The starting design was a helical minibinder of 82 residues that lay with its second and third helices against a SWIM-type domain-containing protein. All structures and binding changes described here came from computation, and none was observed experimentally.

Target sequence: MQGSNEQLKRICDKIRRDKGLGRGTTAKLSALFGDRATRALEAVRRRKVKKYVYQPSGRERWVVVGRSREYMVLPDAEYCTCEDFYFQVVNGVVPHCYHILAQKIAEALKGYDLIREDDSMYEFLSKEW

Starting binder sequence: RIEELVEEVKKLVKEMIKEAKKGKFKSTRAKIKFLKRFYQAMRRILRRIAIEINNEEEIEKFKKVVNMYKEAAKKIRKLLKK

The two are predicted to dock like this:
Amino acid sequence: MQGSNEQLKRICDKIRRDKGLGRGTTAKLSALFGDRATRALEAVRRRKVKKYVYQPSGRERWVVVGRSREYMVLPDAEYCTCEDFYFQVVNGVVPHCYHILAQKIAEALKGYDLIREDDSMYEFLSKEW
Amino acid sequence: RIEELVEEVKKLVKEMIKEAKKGKFKSTRAKIKFLKRFYQAMRRILRRIAIEINNEEEIEKFKKVVNMYKEAAKKIRKLLKK
């Protein structure tokens, strides 16, 4: 668990320095996280990672758009609203759900959409999560 | 109220660990249903806290709650192996 978190941090630092994804970095992600790395990279490539900034509060929320719903990620808490988090991540079966991986990679690449919304929409939009 | 929800998490964790220690499960299916009930209850409370978070102090409190959930899940799985 801690070993893969440390390696993910180093991988994201390298992405920030390189301003891109090299083949070696992609291979490292797949080696550490398997299919979840593949799904995360796809989500980033397809612009499924969004950063919402709500106004006037300034509240920020990361969202990963899935096939049927949206998932909220709190990166500082390494938390996601998805079932994979609550069941597989919490039980130590995998170190991260693909949504957390996608958020980390997208943040490092600056490969996300920035969306401004009114605070009045927060309660409605958070129902998706 | 984040503090109230955090206390609710603490109470649920204590209650579920106590029940797991009693070990009065008739089958593997009963153990699985117990685990699912625990995960679903924790999911509901943690999600409510996550939606309410609005500052660094609250994020730090939530990190501790997420860790509490992880440690509780680990302990419960261990107890159910008996």

On the binder's second helix, Tyr39 met target Phe87 and Asn91, Arg43 formed a salt bridge with target Glu83, and Leu46 rested on target Tyr86. Binder Arg47 and Ile51 reached the target's C-terminal end. From the third helix, Phe62 lay against target Leu74, Ala77 and Tyr79, while Tyr69 and Lys70 covered target Val90. Each step made substitutions in the template, the best design up to that point.

## Step 1: position 46

The substitution p.Leu46Phe reduced predicted binding. Leucine had rested on target Tyr86, and phenylalanine reached target Tyr79 as well. However, binder Arg43 and Tyr69 both lost their hydrogen bonds to the target backbone at Tyr86, suggesting that the rigid ring disturbed the fit around it. The template kept leucine.

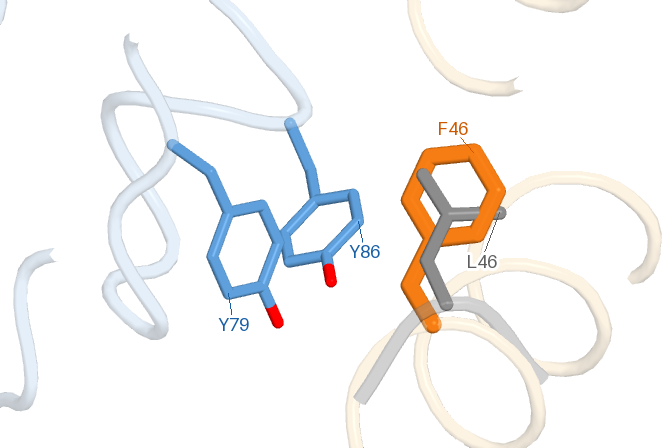
Close-up of p.Leu46Phe with target Tyr79 and Tyr86, showing the old side chain in gray, the new one in orange and target residues in blue. Dashes in these pictures mark polar contacts in a single prediction; the text follows the consensus of the predictions, so the two can differ.

## Step 2: positions 46 and 51

With p.Leu46Met + p.Ile51Leu, predicted binding improved, and this design became the template. Methionine kept the contact with target Tyr86. Leu51 preserved a backbone hydrogen bond to target Tyr122 but shifted its packing from Tyr122 and Ser126 to Trp129. A flexible chain may have settled better against the tyrosine, or leucine against the broad tryptophan ring; the two effects could not be separated.

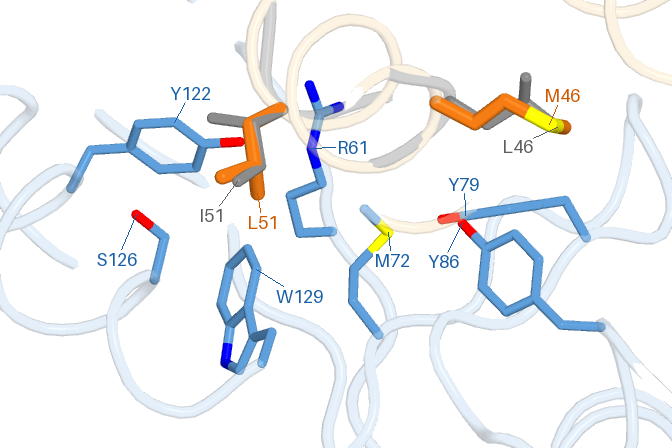
The pair p.Leu46Met + p.Ile51Leu amid target residues including Tyr86, Tyr122, Ser126 and Trp129.

## Step 3: position 43

Predicted binding was essentially unchanged by p.Arg43Lys. Lysine retained the salt bridge to target Glu83 and the packing on target Tyr86, and it no longer lay close to the like charge of target Arg69. Either long, positive side chain apparently served here, and the template retained arginine.

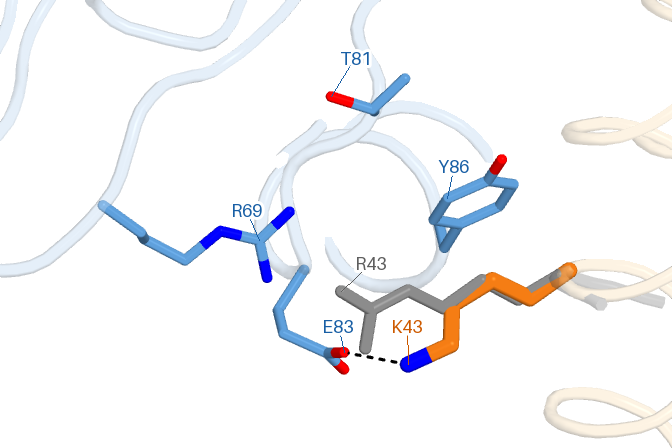
The site of p.Arg43Lys, with target Arg69, Thr81, Glu83 and Tyr86.

## Step 4: position 63

After p.Lys63Arg, predicted binding stayed about level. Arginine touched target Ala77, as lysine had, and added a hydrogen bond to the backbone of target Asp76. Such a bond can be worth little when it merely replaces one to water. The substitution was not carried forward.

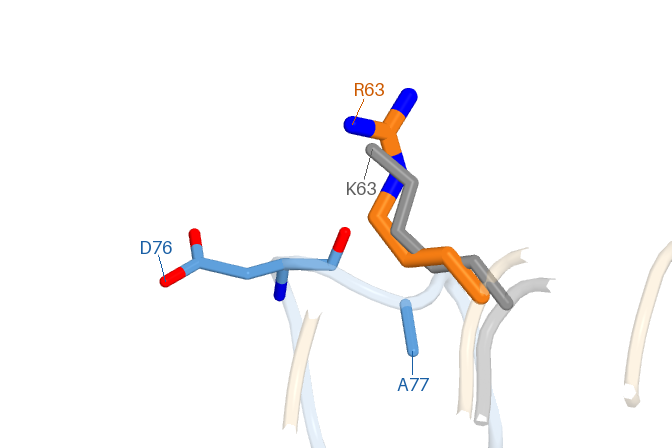
A view of p.Lys63Arg beside target Asp76 and Ala77.

## Step 5: position 69

The substitution p.Tyr69Met made no appreciable difference to predicted binding. This third-helix position gave up its hydrogen bond to the backbone of target Tyr86, but methionine still covered target Tyr86 and Val90 and extended to Phe85. Binder Tyr39 also gained packing on the first two. Wider nonpolar contact may have offset the lost bond. Tyrosine stayed in the template.

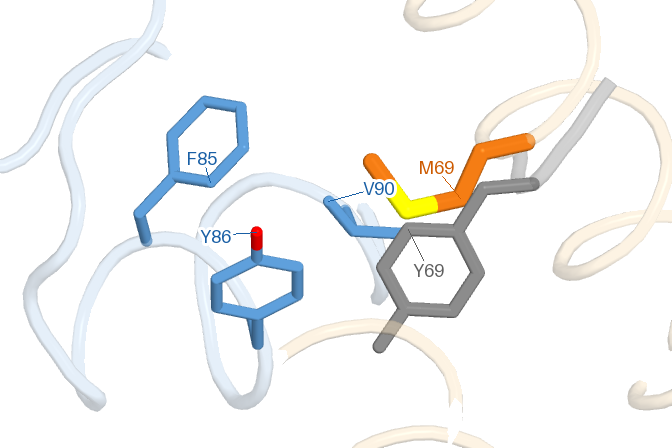
Target Phe85, Tyr86 and Val90 around p.Tyr69Met.

## Step 6: position 69

Predicted binding was reduced by p.Tyr69His, which was set aside. Histidine also touched target Tyr86 and Val90 and lacked the backbone hydrogen bond, but unlike methionine it did not reach target Phe85. A shorter, more polar side chain probably covered this hydrophobic surface too poorly to compensate.

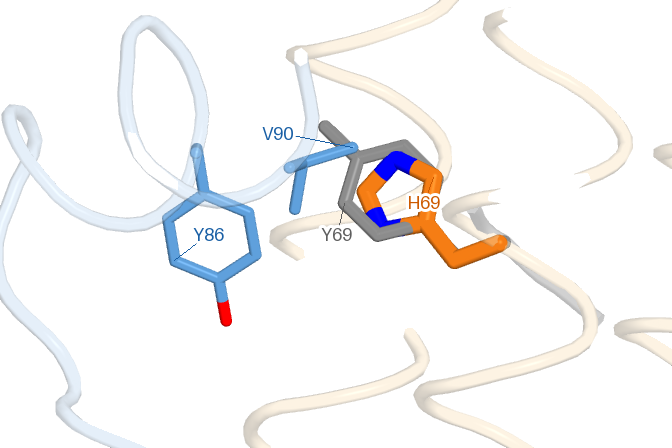
Close-up of p.Tyr69His against target Tyr86 and Val90.

## Step 7: position 39

The substitution p.Tyr39His improved predicted binding and entered the template. Histidine kept tyrosine's packing on target Phe87 and its hydrogen bond to target Asn91. It added packing on Val90 and Asn91 and a hydrogen bond to the backbone of target Tyr86, while binder Tyr69 lost its own bond there. The compact ring, with polar nitrogens on both sides, seemed well suited to a site that mixed nonpolar surface with hydrogen-bonding partners.

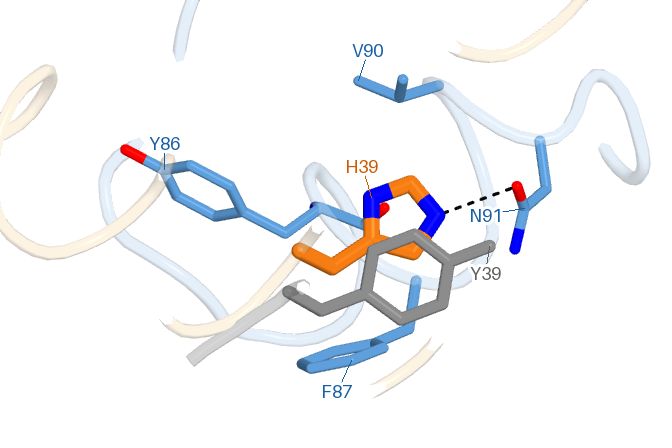
The site of p.Tyr39His among target Tyr86, Phe87, Val90 and Asn91.

## Step 8: positions 32 and 77

Together, p.Ile32Glu + p.Arg77Gln improved predicted binding, giving a new template. Binder position 32 had no lasting contact with the target before or after. Gln77 kept arginine's packing on target Asn91 and the bond to its backbone, but dropped those to its side chain and to the backbone of target Val90. Binder Gln40 and Ala73 newly touched target Phe87 and Val90, respectively. The helices may have seated more closely, though neither substitution could be credited alone.

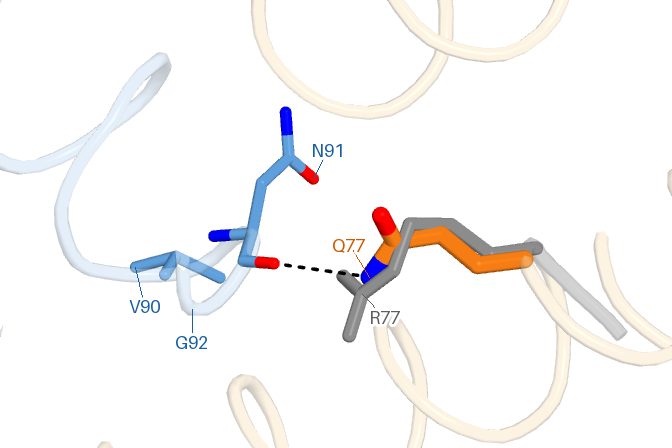
A view of p.Arg77Gln with target Val90, Asn91 and Gly92.

## Step 9: position 39

With p.His39Met, predicted binding was reduced. Methionine lay against target Tyr86 and Phe87, but could not reproduce histidine's hydrogen bonds and lost touch with target Val90 and Asn91. Binder Tyr69 regained its bond to the Tyr86 backbone, evidently without making up the loss. This supported a role for polar ring chemistry at position 39, and histidine was retained.

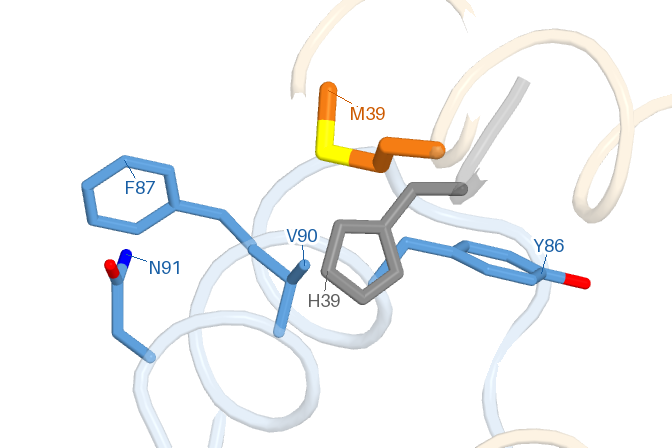
Target Tyr86, Phe87, Val90 and Asn91 surrounding p.His39Met.

## Step 10: positions 42 and 54

The pair p.Met42Leu + p.Asn54Arg left predicted binding about where it was. Binder Met42 had only grazed target Tyr86, and leucine made no persistent contact. In the loop between the binding helices, Arg54 replaced a hydrogen bond to target Arg59 with a close approach of like charges. The loop's flexibility may have softened the repulsion. Neither substitution was kept.

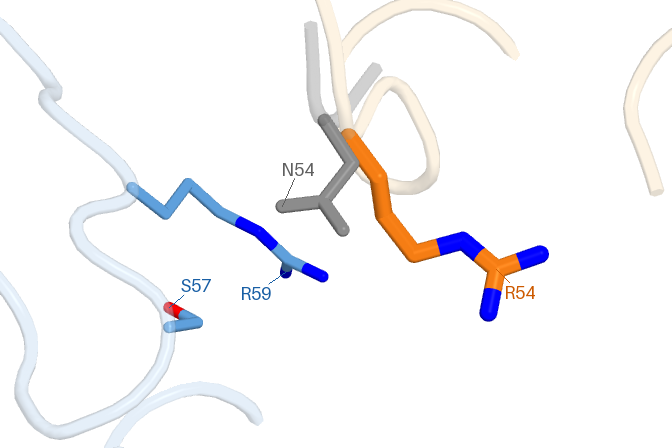
Close-up of p.Asn54Arg near target Ser57 and Arg59.

## Step 11: positions 36 and 54

Predicted binding held steady with p.Lys36Glu + p.Asn54Gly, and the template stood. On the second helix, Glu36 touched target Phe87 just as lysine had, suggesting that this contact did not depend on charge. Glycine, lacking a side chain, lost the hydrogen bond to target Arg59, which again appeared dispensable.

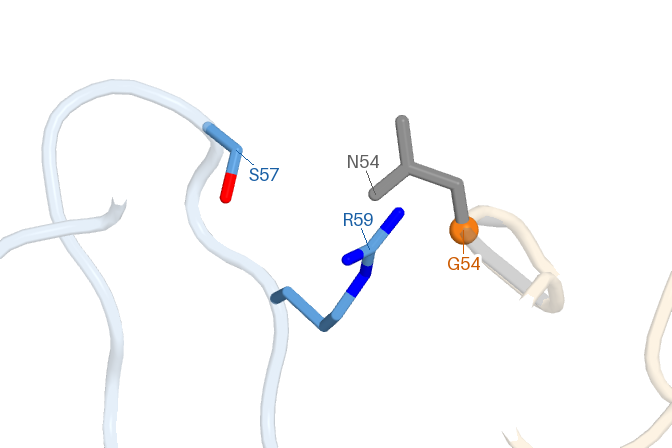
The site of p.Asn54Gly, with target Ser57 and Arg59.

## Step 12: positions 47 and 73

A large reduction in predicted binding followed p.Arg47Lys + p.Ala73Leu, and both were discarded. Lys47 kept arginine's hydrogen bond to the backbone of target Trp129, but lost the packing on that residue and the bond to target Ser126, and came near positive target Arg69. Leu73 extended alanine's contact with target Val90 to Asn91, while binder His39 lost its contacts with both. Crowding of the histidine by leucine was a plausible cause, although the pair left this unproven.

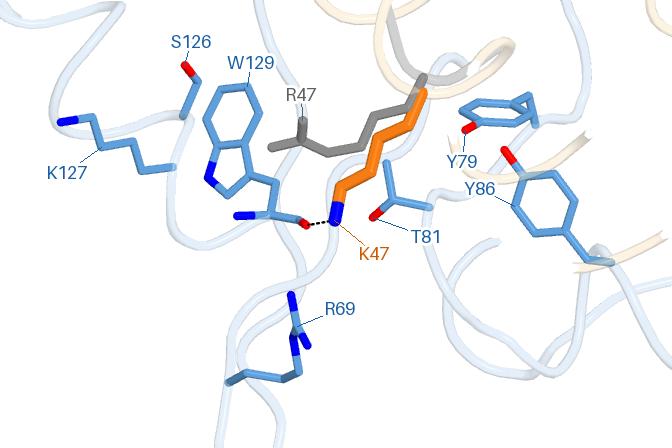
A view of p.Arg47Lys among target residues including Arg69, Ser126 and Trp129.

## Step 13: positions 43 and 54

For p.Arg43Lys + p.Asn54Ala, predicted binding was effectively unchanged. Lysine again preserved the salt bridge to target Glu83 and the contact with target Tyr86. Alanine could not hydrogen-bond to target Arg59 and scarcely reached it. Both results agreed with the tolerance seen earlier at these positions, and the template remained as it was.

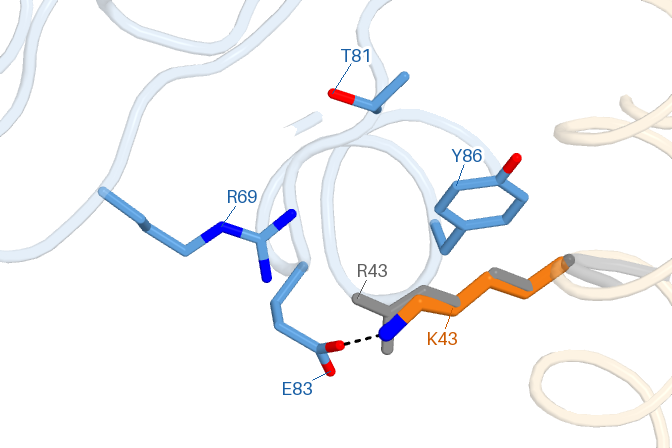
Target Arg69, Thr81, Glu83 and Tyr86 around p.Arg43Lys.

## Step 14: positions 47 and 62

The combination p.Arg47His + p.Phe62Tyr had little effect on predicted binding and was not adopted. The shorter His47 touched target Thr81 and gave up arginine's contacts with target Ser126 and Trp129. Tyr62 lost target Ala77 but remained on Leu74 and Tyr79. The aromatic ring at 62 probably preserved what mattered, while the reach of Arg47 looked expendable.

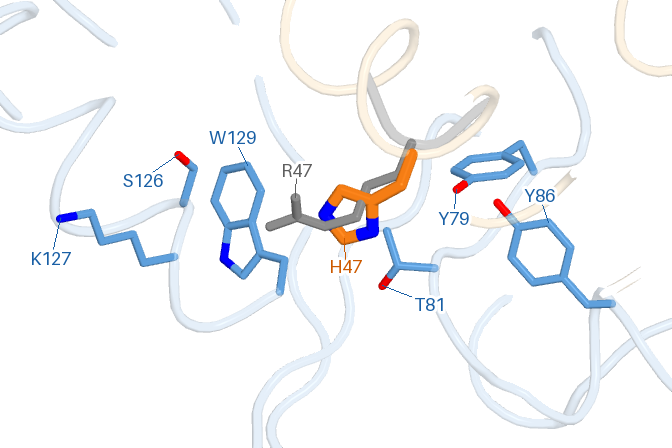
Close-up of p.Arg47His with target residues including Thr81, Ser126 and Trp129.

## Step 15: positions 69 and 70

Predicted binding was sharply reduced by p.Tyr69Leu + p.Lys70Met. Leu69 still touched target Tyr86 and Val90, and Met70 added target Phe85 to lysine's contact with Val90. Yet binder His39 lost its packing on target Val90 and Asn91, and binder Gln40 left target Phe87. The more hydrophobic pair may have shifted how the helices sat, with neither substitution singled out. The template kept tyrosine and lysine.

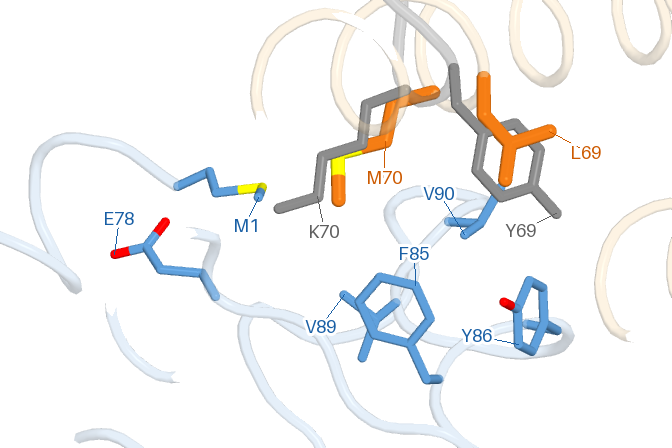
The pair p.Tyr69Leu + p.Lys70Met beside target residues including Phe85, Tyr86 and Val90.

## Step 16: position 50

With p.Ala50Asp, predicted binding hardly moved. Aspartate kept alanine's backbone bond to target Arg61 and its packing on target Tyr79, adding a hydrogen bond to that tyrosine and contact with target Met72. Meanwhile, binder Arg47 and Leu51 lost their packing on target Trp129. Gains and losses may have cancelled, and alanine stayed.

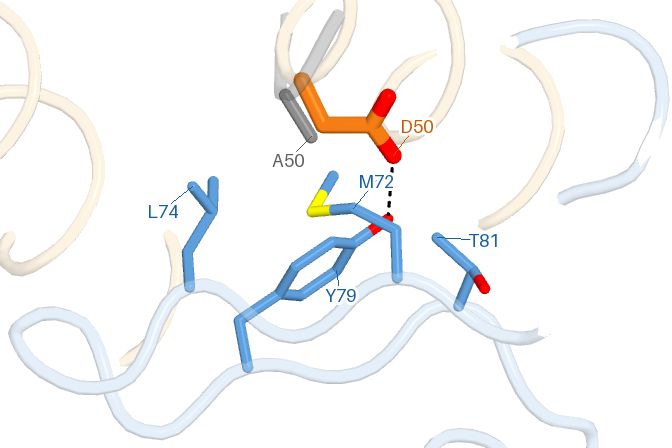
The site of p.Ala50Asp among target Met72, Leu74, Tyr79 and Thr81.

## Step 17: position 47

The substitution p.Arg47Ser left predicted binding much the same and was not retained. Serine only brushed target Tyr79 and Tyr86, abandoning arginine's contacts with target Ser126 and Trp129. Those contacts therefore seemed to contribute little, which made their loss an unlikely explanation for the drop in step 12.

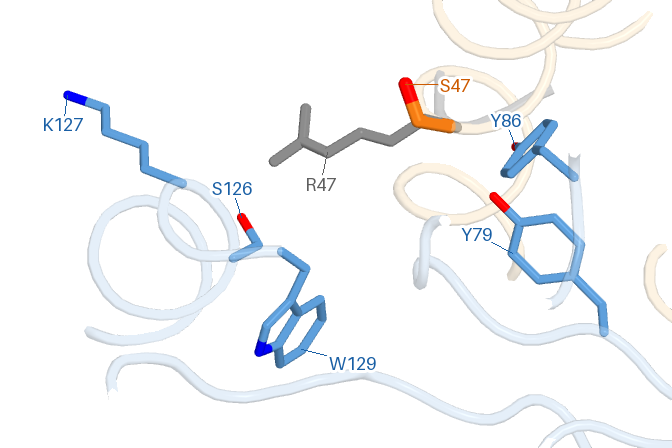
A view of p.Arg47Ser with target Tyr79, Tyr86, Ser126, Lys127 and Trp129.

## Step 18: position 46

Predicted binding was reduced by p.Met46Gln, so methionine stayed. Glutamine touched target Tyr79 as well as Tyr86 and hydrogen-bonded to the latter. However, binder His39 lost its bond to the Tyr86 backbone, and binder Ala73 left target Val90. Burying a polar amide between aromatic rings probably cost more than the new bond returned.

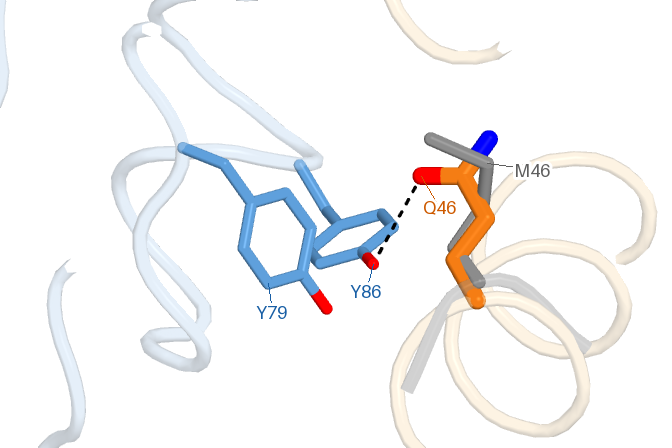
Close-up of p.Met46Gln with target Tyr79 and Tyr86.

## What the predictions favored

The best design was the template from step 8, carrying p.Ile32Glu + p.Tyr39His + p.Leu46Met + p.Ile51Leu + p.Arg77Gln. Its predicted binding was greatly improved over the start, and its interface was modelled with confidence.

Final binder sequence: RIEELVEEVKKLVKEMIKEAKKGKFKSTRAKEKFLKRFHQAMRRIMRRIALEINNEEEIEKFKKVVNMYKEAAKKIQKLLKK

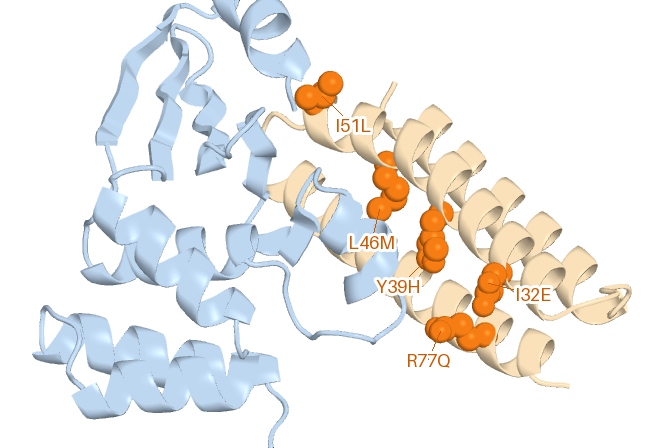
The whole final complex, with the target in pale blue, the binder in pale orange and side chains that differ from the start as orange spheres.

The predictions favored a close fit around target Tyr86, Phe87, Val90 and Asn91. Binder position 39 did best with histidine, which could both pack and hydrogen-bond there. Position 46 suited a nonpolar, non-aromatic chain such as methionine, and position 69 suited tyrosine or methionine. Either arginine or lysine at 43 paired with target Glu83, and both aromatic residues tried at 62 covered target Leu74 and Tyr79. Leu51, Glu32 and Gln77 belonged to favorable pairs without being tested alone, while positions 36, 47, 50, 54 and 63 tolerated change.

The choices to avoid, by these predictions, were phenylalanine or glutamine at 46, methionine at 39, histidine at 69, and the pairs Lys47 with Leu73 and Leu69 with Met70. Both of those pairs pulled binder His39 off target Val90 and Asn91, suggesting that this target rewarded keeping that fit intact more than adding contacts beside it.